Researcher: The target is an RNA-binding S4 domain-containing protein from Thermodesulfobacteriota.

Target sequence: MTEQAVRSAVIHTPFIELDKLLKRENLAATGGEAGLLIAAGLVRVNGEIERRKRRKLYPGDRVATGEKRLEVVTVLQE

Starting antibody Fv, numbered sequentially along each chain: VH: EVQLVESGGGLVQPGGSLRLSCAASGFTSSNSNMHWVRQAPGKGLEWVASIVTFIGSTSYADSVKGRFTISADTSKNTAYLQMNSLRAEDTAVYYCARLSVDDDEDDDDYLIKKLYWGQGTLVTVSS VL: DIQMTQSPSSLSASVGDRVTITCRASQSDLHTLAWYQQKPGKAPKLLIYSGSNLESGVPSRFSGSRSGTDFTLTISSLQPEDFATYYCQQLYDPRLTFGQGTKVEIK

In silico complex, binder last:
């Protein structure tokens, strides 16, 4: 087992939608790419395949796409 | 007008190789989720391989792992299936299919998904 | 892996009959299911996408519905051109999964 990389995705709002997070974090260049990742079942939220492009992500939620992993955090809480 | 055109099928001996191509046209994006699906004579549809072109993610049916390789050239809007170590049971019509997704809209939480299909190319593996 | 159980494997019907074909998904993700018609020597033709959406140009006698993990394709009044093989299909974790097919034959 190699090291597991998780980086923080800082938000300033109570939540961020999944497709917006993927774009903002450069995991997808466009809404179309974000939609394709989600539709293909390549995006997991908290370990489960997420199929909703507008899934709300709150602080503490973990998003994975392929080998890239993010933990959603807030500036004021972190 | 969207279109998918497969090519590269033909007759090949067991143990041989073929490379199939799937040329896409009329789509507004070169980024895609492409699939190969085959149908042996008189049989149902069998998924073979998939690729998400802009991240290079690939997946394969167990029956072809290690023998077939899916790839894409996004600059040509073309996906490929490299088939090595061919066997008689690989005889089939091979279709390519491309996932289309409604990537933006209103308050719909769920994506609308369609597959577009090519006309197929026949691969015959026989002595 | 997702498995698709399609039934019946074949049926015989007369023109004008109501025909029902069922596909049961092994996973709870129910929003990606499509129905296809295939005639000999031709590529599958999309009838229904995303569970219940009718593809453009497909006659309104075709409809798709869902009850739990069971999806149903209905042909309300079978026409001569509807004798074909029908497949359900789901996209999950980029692989496609197909039902085994239902051959609709003339009685």
């Amino acid at each position: 087992m190699t090291e597991q990389a998780v980086r923080s995705a800082v938000i300033h709002t109570p939540f961020i939608e999944l497709d917006k997070l993927l774009k903002r974090e450069n995991l997808a260049a466009t809404g179309g790419e974000a939609g394709l990742l989600i539709a293909a079942g390549l995006v997991r939220v908290n370990g489960e395949i997420e199929r909703r492009k507008r899934r709300k992500l709150y602080p503490g939620d973990r998003v994975a796409t392929g080998e890239k992993r993010l933990e959603v955090v807030t500036v004021l809480q972190e | 007008e969207v279109q998918l055109v497969e090519s590269g099928g033909g007759l090949v001996q067991p143990g041989g190789s073929l490379r199939l191509s799937c040329a896409a046209s009329g789509f507004t994006s070169s980024n895609s989720n492409m699939h190969w699906v085959r149908q042996a004579p008189g049989k149902g549809l069998e998924w073979v391989a998939s690729i998400v072109t802009f991240i290079g993610s690939t997946s394969y049916a167990d029956s072809v792992k290690g023998r077939f390789t899916i790839s894409a050239d996004t600059s040509k809007n073309t996906a490929y299936l490299q088939m090595n170590s061919l066997r008689a049971e690989d005889t089939a019509v091979y279709y390519c299919a491309r996932l289309s997704v409604d990537d933006d809209e209103d308050d719909d939480d769920y994506l609308i998904k369609k597959l577009y299909w090519g006309q197929g190319t026949l691969v015959t593996v026989s002595s | 892996d997702i498995q698709m159980t399609q039934s019946p494997s074949s049926l015989s019907a007369s023109v004008g009959d109501r025909v029902t074909i069922t596909c049961r998904a092994s996973q709870s993700d129910l929003h990606t299911l499509a129905w296809y018609q295939q005639k000999p020597g031709k590529a599958p033709k999309l009838l229904i996408y995303s569970g219940s959406n009718l593809e453009s140009g497909v006659p309104s006698r075709f409809s798709g519905s869902r009850s739990g993990t069971d999806f149903t394709l209905t042909i309300s009044s079978l026409q001569p051109e509807d004798f074909a093989t029908y497949y359900c299909q789901q996209l999950y974790d980029p692989r496609l999964t197909f039902g085994q097919g239902t051959k609709v034959e003339i009685k």

All structures and binding outcomes here are computed predictions, not measurements.

Is light Y92T, in CDR-L3, predicted to strengthen or weaken the complex? The starting pose is too uncertain to say what Tyr92 touches.

Modeller: It is predicted to weaken it. The mutant has no reliable pose either, so contacts offer no explanation.

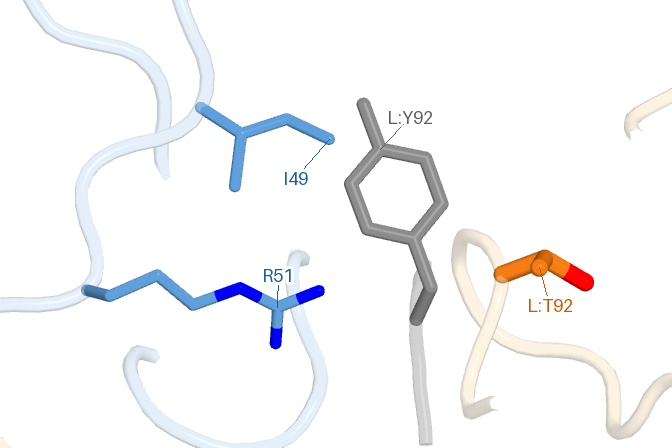
Light Y92T with target Ile49 and Arg51, showing the old side chain in gray, the new in orange and target residues in blue. In every panel, a dashed line is a polar contact in that particular model; the discussion ignores those that don't recur across predictions.

Researcher: Val52 in heavy CDR-H2 also has no dependable contacts. Is predicted binding stronger or weaker with heavy V52M?

Modeller: Weaker. The pose remains unsettled, leaving the cause unclear.

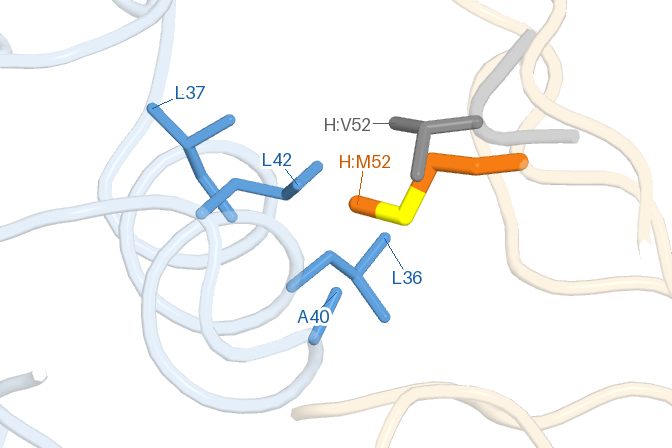
Heavy V52M with target Leu36, Leu37, Ala40 and Leu42.

Researcher: What does light P94A do to the modelled interaction? Pro94, in CDR-L3, likewise has no known partner.

Modeller: It tightens it, and this mutant becomes the incumbent. A credible pose appears, with light Ala94 against target Leu42 and a hydrogen bond between its backbone and that of target Ala40. Proline lacks an amide hydrogen and restricts the loop, so replacing it may allow that pairing.

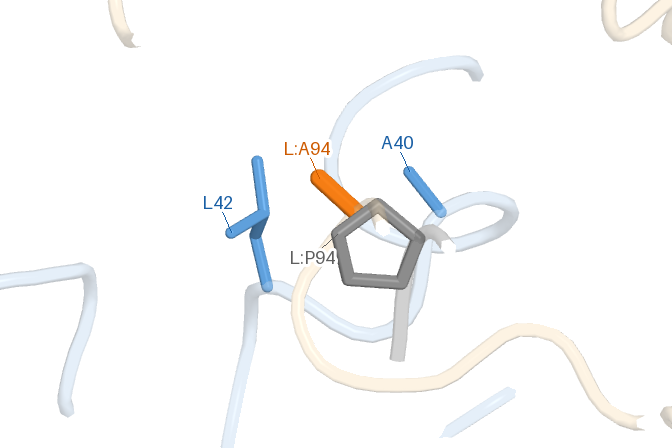
Light P94A with target Ala40 and Leu42.

Researcher: Light A94Y replaces that alanine beside target Ala40 and Leu42. Good or bad for predicted binding?

Modeller: Bad. The pose becomes uncertain again, perhaps because a ring cannot fit where the backbones approach so closely.

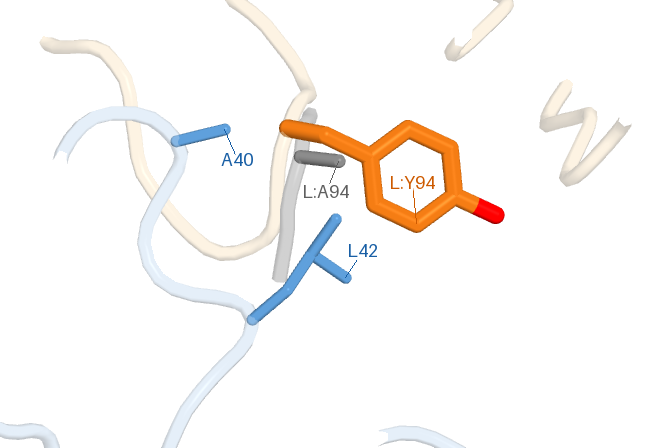
Light A94Y with target Ala40 and Leu42.

Researcher: Heavy Phe54, in CDR-H2, rests on Glu33, Leu36 and Leu37 of a target helix. Should we expect heavy F54K to strengthen or weaken the complex?

Modeller: Weaken it. No clear pose survives. Lysine could in principle pair with target Glu33, but it probably covers the two leucines poorly.

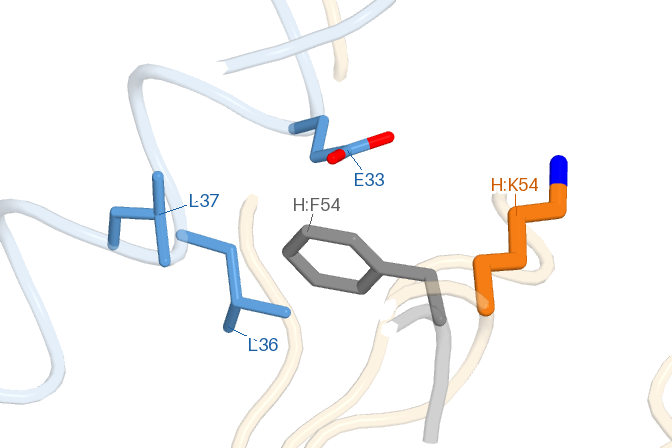
Heavy F54K with target Glu33, Leu36 and Leu37.

Researcher: And heavy F54L, on the same helical patch: stronger or weaker in the prediction?

Modeller: Weaker, again without a trustworthy pose. Hydrophobicity alone seems insufficient; the broad, flat ring may matter.

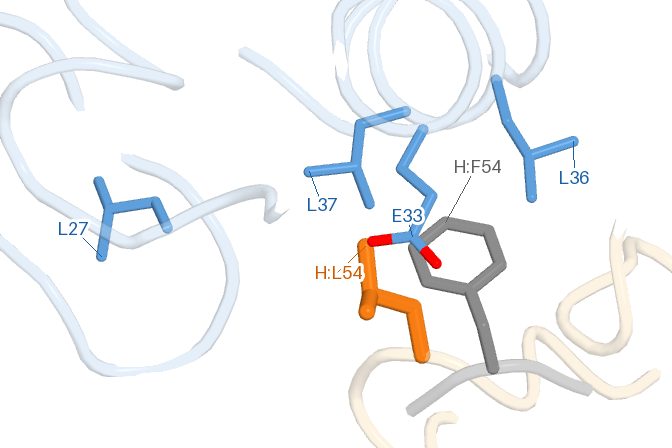
Heavy F54L with target Leu27, Glu33, Leu36 and Leu37.

Researcher: In the incumbent, light Tyr92 hydrogen-bonds to target Arg44 and lies against Ile49. What is the predicted effect of light Y92R?

Modeller: It tightens the interaction greatly, giving a new incumbent. Light Arg92 keeps the Ile49 contact but sits near target Arg44 and Arg51, which should repel it. Meanwhile, heavy Asp109 gains a salt bridge to target Arg54. The local contacts don't explain the gain; the loops may settle differently.

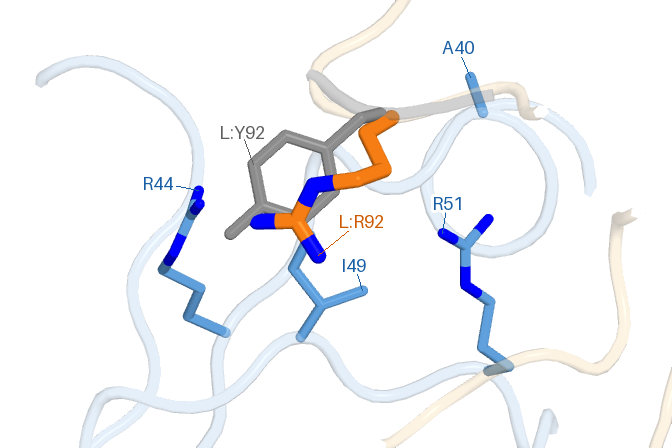
Light Y92R with target Ala40, Arg44, Ile49 and Arg51.

Researcher: Heavy Tyr110, in CDR-H3, leans on target Arg51 and Arg52, while light Asp29, in CDR-L1, touches and salt-bridges Arg51. Is heavy Y110K + light D29K predicted to be good or bad?

Modeller: Bad. Heavy Lys110 finds no stable partner, light Lys29 only grazes target Glu48, and light Thr32 and Leu91 lose their hold on Arg51. New salt bridges from heavy Asp103 and Asp108 don't compensate. Lysines probably suit this basic loop poorly, though neither edit can be blamed alone.

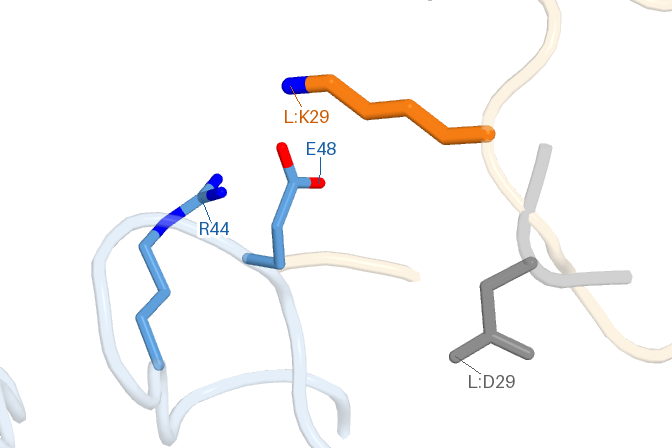
Light D29K with target Arg44 and Glu48, the old binder overlaid on the new pose.

Researcher: Heavy Asn31, in CDR-H1, only brushes target Glu33 and Leu36. Does heavy N31R strengthen or weaken the modelled complex?

Modeller: Neither, so the incumbent stays. Heavy Arg31 packs against target Glu33 and forms a salt bridge, but such a pair may earn little beyond the cost of shedding water.

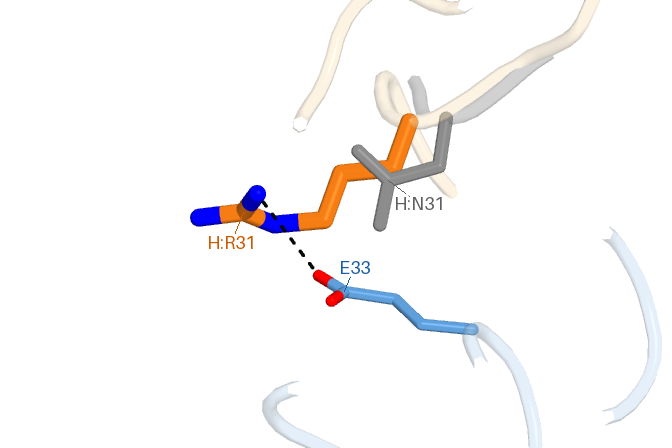
Heavy N31R with target Glu33.

Researcher: Light Leu91, in CDR-L3, sits on target Ala40, and its backbone hydrogen-bonds to Arg51. With light L91F, is computed binding stronger or weaker?

Modeller: Much weaker. Light Phe91 keeps no consistent contact, and light Asp93 loses its backbone bond to target Gly41. The larger ring probably displaces the loop.

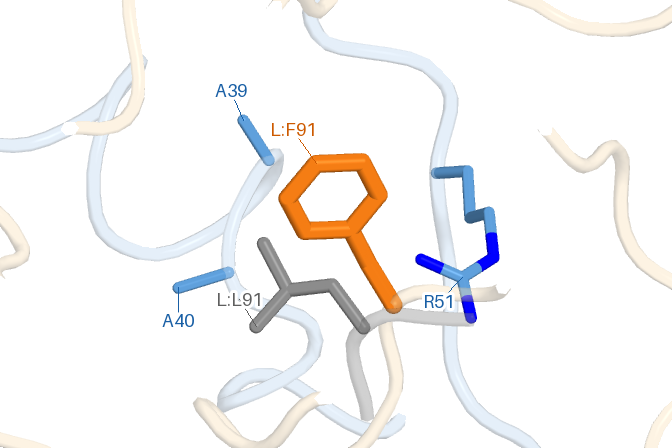
Light L91F with target Ala39, Ala40 and Arg51.

Researcher: Heavy F54Y adds a hydroxyl to the ring lying on target Glu33, Leu36 and Leu37. What does that do to the predicted interaction?

Modeller: It loosens it considerably. The packing persists and heavy Tyr54 even hydrogen-bonds to the target Glu33 backbone, but heavy Asp109 loses its bridge to target Arg54 and light Asp29 stops packing on Arg51. Accommodating the hydroxyl may shift the whole binder.

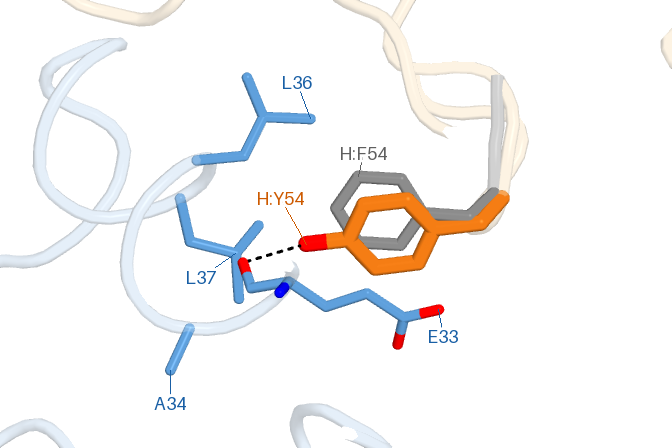
Heavy F54Y with target Glu33, Ala34, Leu36 and Leu37.

Researcher: Light Ala94 still pairs with the target Ala40 backbone and touches Leu42. Is light A94F expected to be good or bad?

Modeller: Very bad, with no dependable pose left. Both aromatics fare poorly here, which points to bulk as the problem.

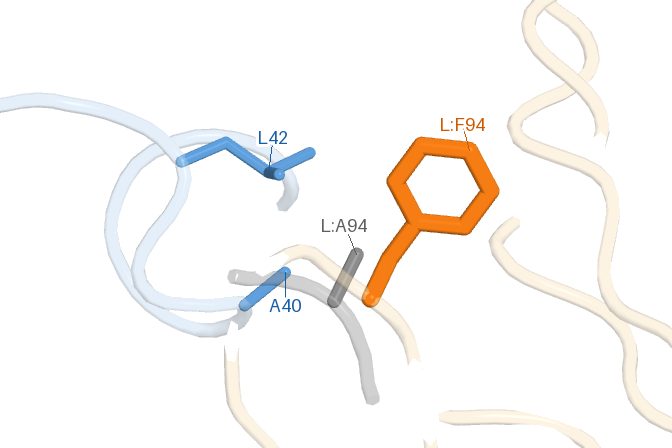
Light A94F with target Ala40 and Leu42.

Researcher: Light L91D puts an acid in place of the leucine that contacts target Ala40 and Arg51. Does the predicted complex strengthen or weaken?

Modeller: It weakens. Light Asp91 keeps the backbone bond to target Arg51 and adds a salt bridge, but the packing on Ala40 goes, as does light Asp93's backbone bond to that residue. A nonpolar side chain of the proper size seems worth more here than a charge pair.

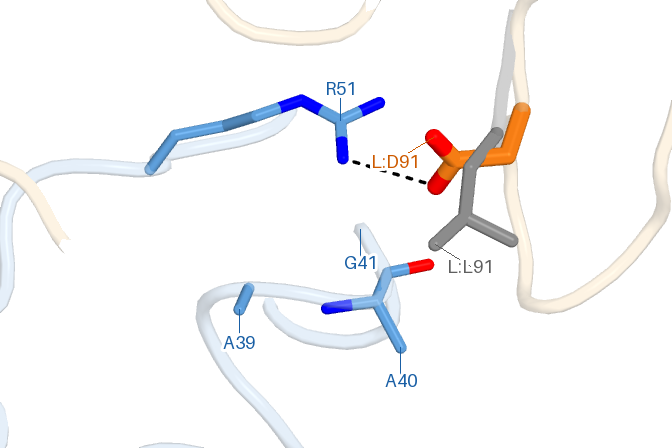
Light L91D with target Ala39, Ala40, Gly41 and Arg51.

Researcher: Heavy Tyr110 lies on target Arg51 and Arg52. Light Asp93, in CDR-L3, salt-bridges target Arg44 and makes backbone bonds with Ala40 and Gly41. Is heavy Y110F + light D93N a stronger or weaker binder in the prediction?

Modeller: Weaker. Heavy Phe110 packs as before and light Asn93 retains the backbone bonds, but the salt bridge becomes a hydrogen bond. Heavy Asp109 also lets go of target Lys53 and Arg54. The lost charge is a plausible cause, though this pair cannot separate the edits.

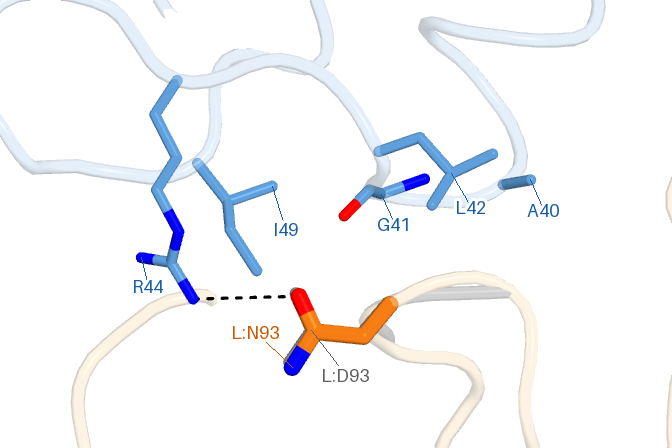
Light D93N with target Ala40, Gly41 and Arg44.

Researcher: Heavy Lys113, in CDR-H3, touches target Ala39, and light Asp93 holds Ala40, Gly41 and Arg44. What does heavy K113I + light D93E do to the computed interaction?

Modeller: Nothing notable, and the incumbent stands. Heavy Ile113 still meets target Ala39, and light Glu93 preserves the backbone bonds and the salt bridge. Either acid appears workable, unless the edits offset each other.

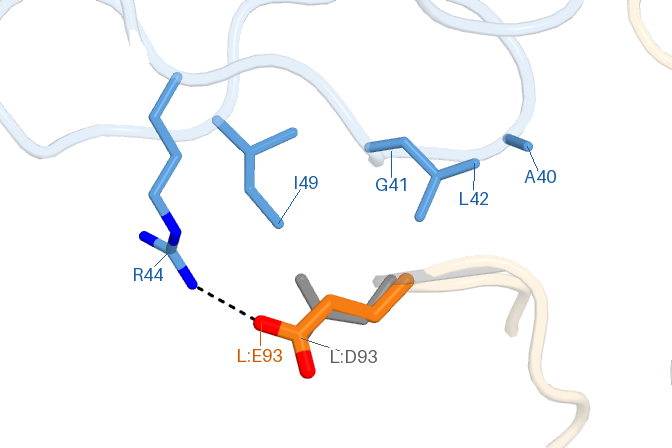
Light D93E with target Ala40, Gly41 and Arg44.

Researcher: Take light D93N alone, replacing the acid that binds target Ala40, Gly41 and Arg44. Good or bad for modelled binding?

Modeller: Very bad. Light Asn93 hydrogen-bonds to target Arg44, but both backbone bonds disappear. This isolates the edit and suggests that the negative charge helps anchor the loop. Why the mutant that also had heavy Y110F suffered less is unclear.

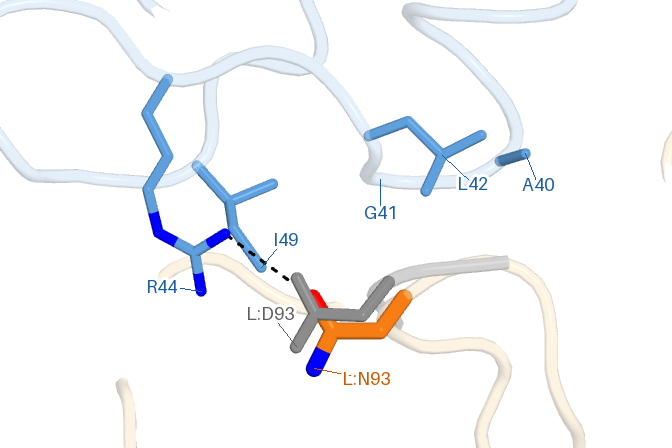
Light D93N with target Ala40, Gly41 and Arg44.

Researcher: Heavy Ser32, in CDR-H1, just reaches target Leu36, and heavy Lys113 rests on Ala39. Is heavy S32A + heavy K113A predicted to strengthen or weaken the complex?

Modeller: To strengthen it, and the mutant takes over as incumbent. Both alanines only skim those same partners, while heavy Leu111 gains packing on target Ile38. Heavy Asp109's bridge to target Arg54 is lost, so it seems dispensable. Trimming the side chains may let the helix sit more snugly, but neither edit can be credited separately.

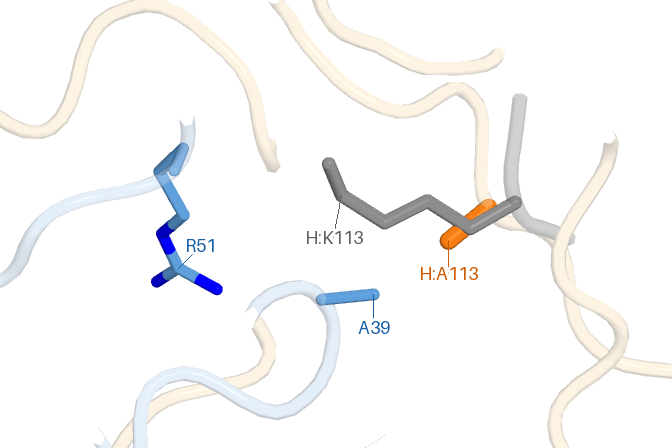
Heavy K113A with target Ala39 and Arg51.

Researcher: Which design is best overall?

Modeller: That one, carrying heavy S32A + heavy K113A + light Y92R + light P94A. It is predicted to bind far better than the start, with moderate confidence in its interface.

Its sequence: VH: EVQLVESGGGLVQPGGSLRLSCAASGFTSSNANMHWVRQAPGKGLEWVASIVTFIGSTSYADSVKGRFTISADTSKNTAYLQMNSLRAEDTAVYYCARLSVDDDEDDDDYLIAKLYWGQGTLVTVSS VL: DIQMTQSPSSLSASVGDRVTITCRASQSDLHTLAWYQQKPGKAPKLLIYSGSNLESGVPSRFSGSRSGTDFTLTISSLQPEDFATYYCQQLRDARLTFGQGTKVEIK

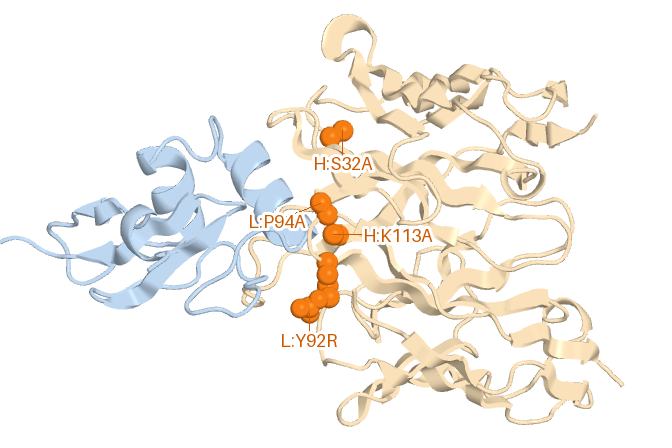
The final complex, with the target pale blue, the binder pale orange and side chains that differ from the start as orange spheres.

Researcher: What does this target want from a binder?

Modeller: The predictions favor nonpolar cover for the target helix from Glu33 to Ala40, supplied by heavy Phe54, Leu99, Val101 and Leu111 and by light Leu91. They also favor acids facing its basic loop residues: light Asp93 at Arg44, light Asp29 at Arg51 and heavy Asp103 at Lys53, with the ring of heavy Tyr110 against Arg52.

Light CDR-L3 is especially demanding. It does best with leucine at 91, arginine at 92 despite the nearby positive charges, an acid at 93, and a small alanine at 94, the last two pairing with the target backbone at Ala40 and Gly41. Alanines at heavy 32 and 113 are favored as a pair.

The predictions argue against aromatics at light 91 or 94, proline at light 94, neutralizing light 93, lysines together at heavy 110 and light 29, and replacing heavy Phe54 even with tyrosine. An extra salt bridge or hydrogen bond is no assurance of better predicted binding, particularly when it costs contacts elsewhere.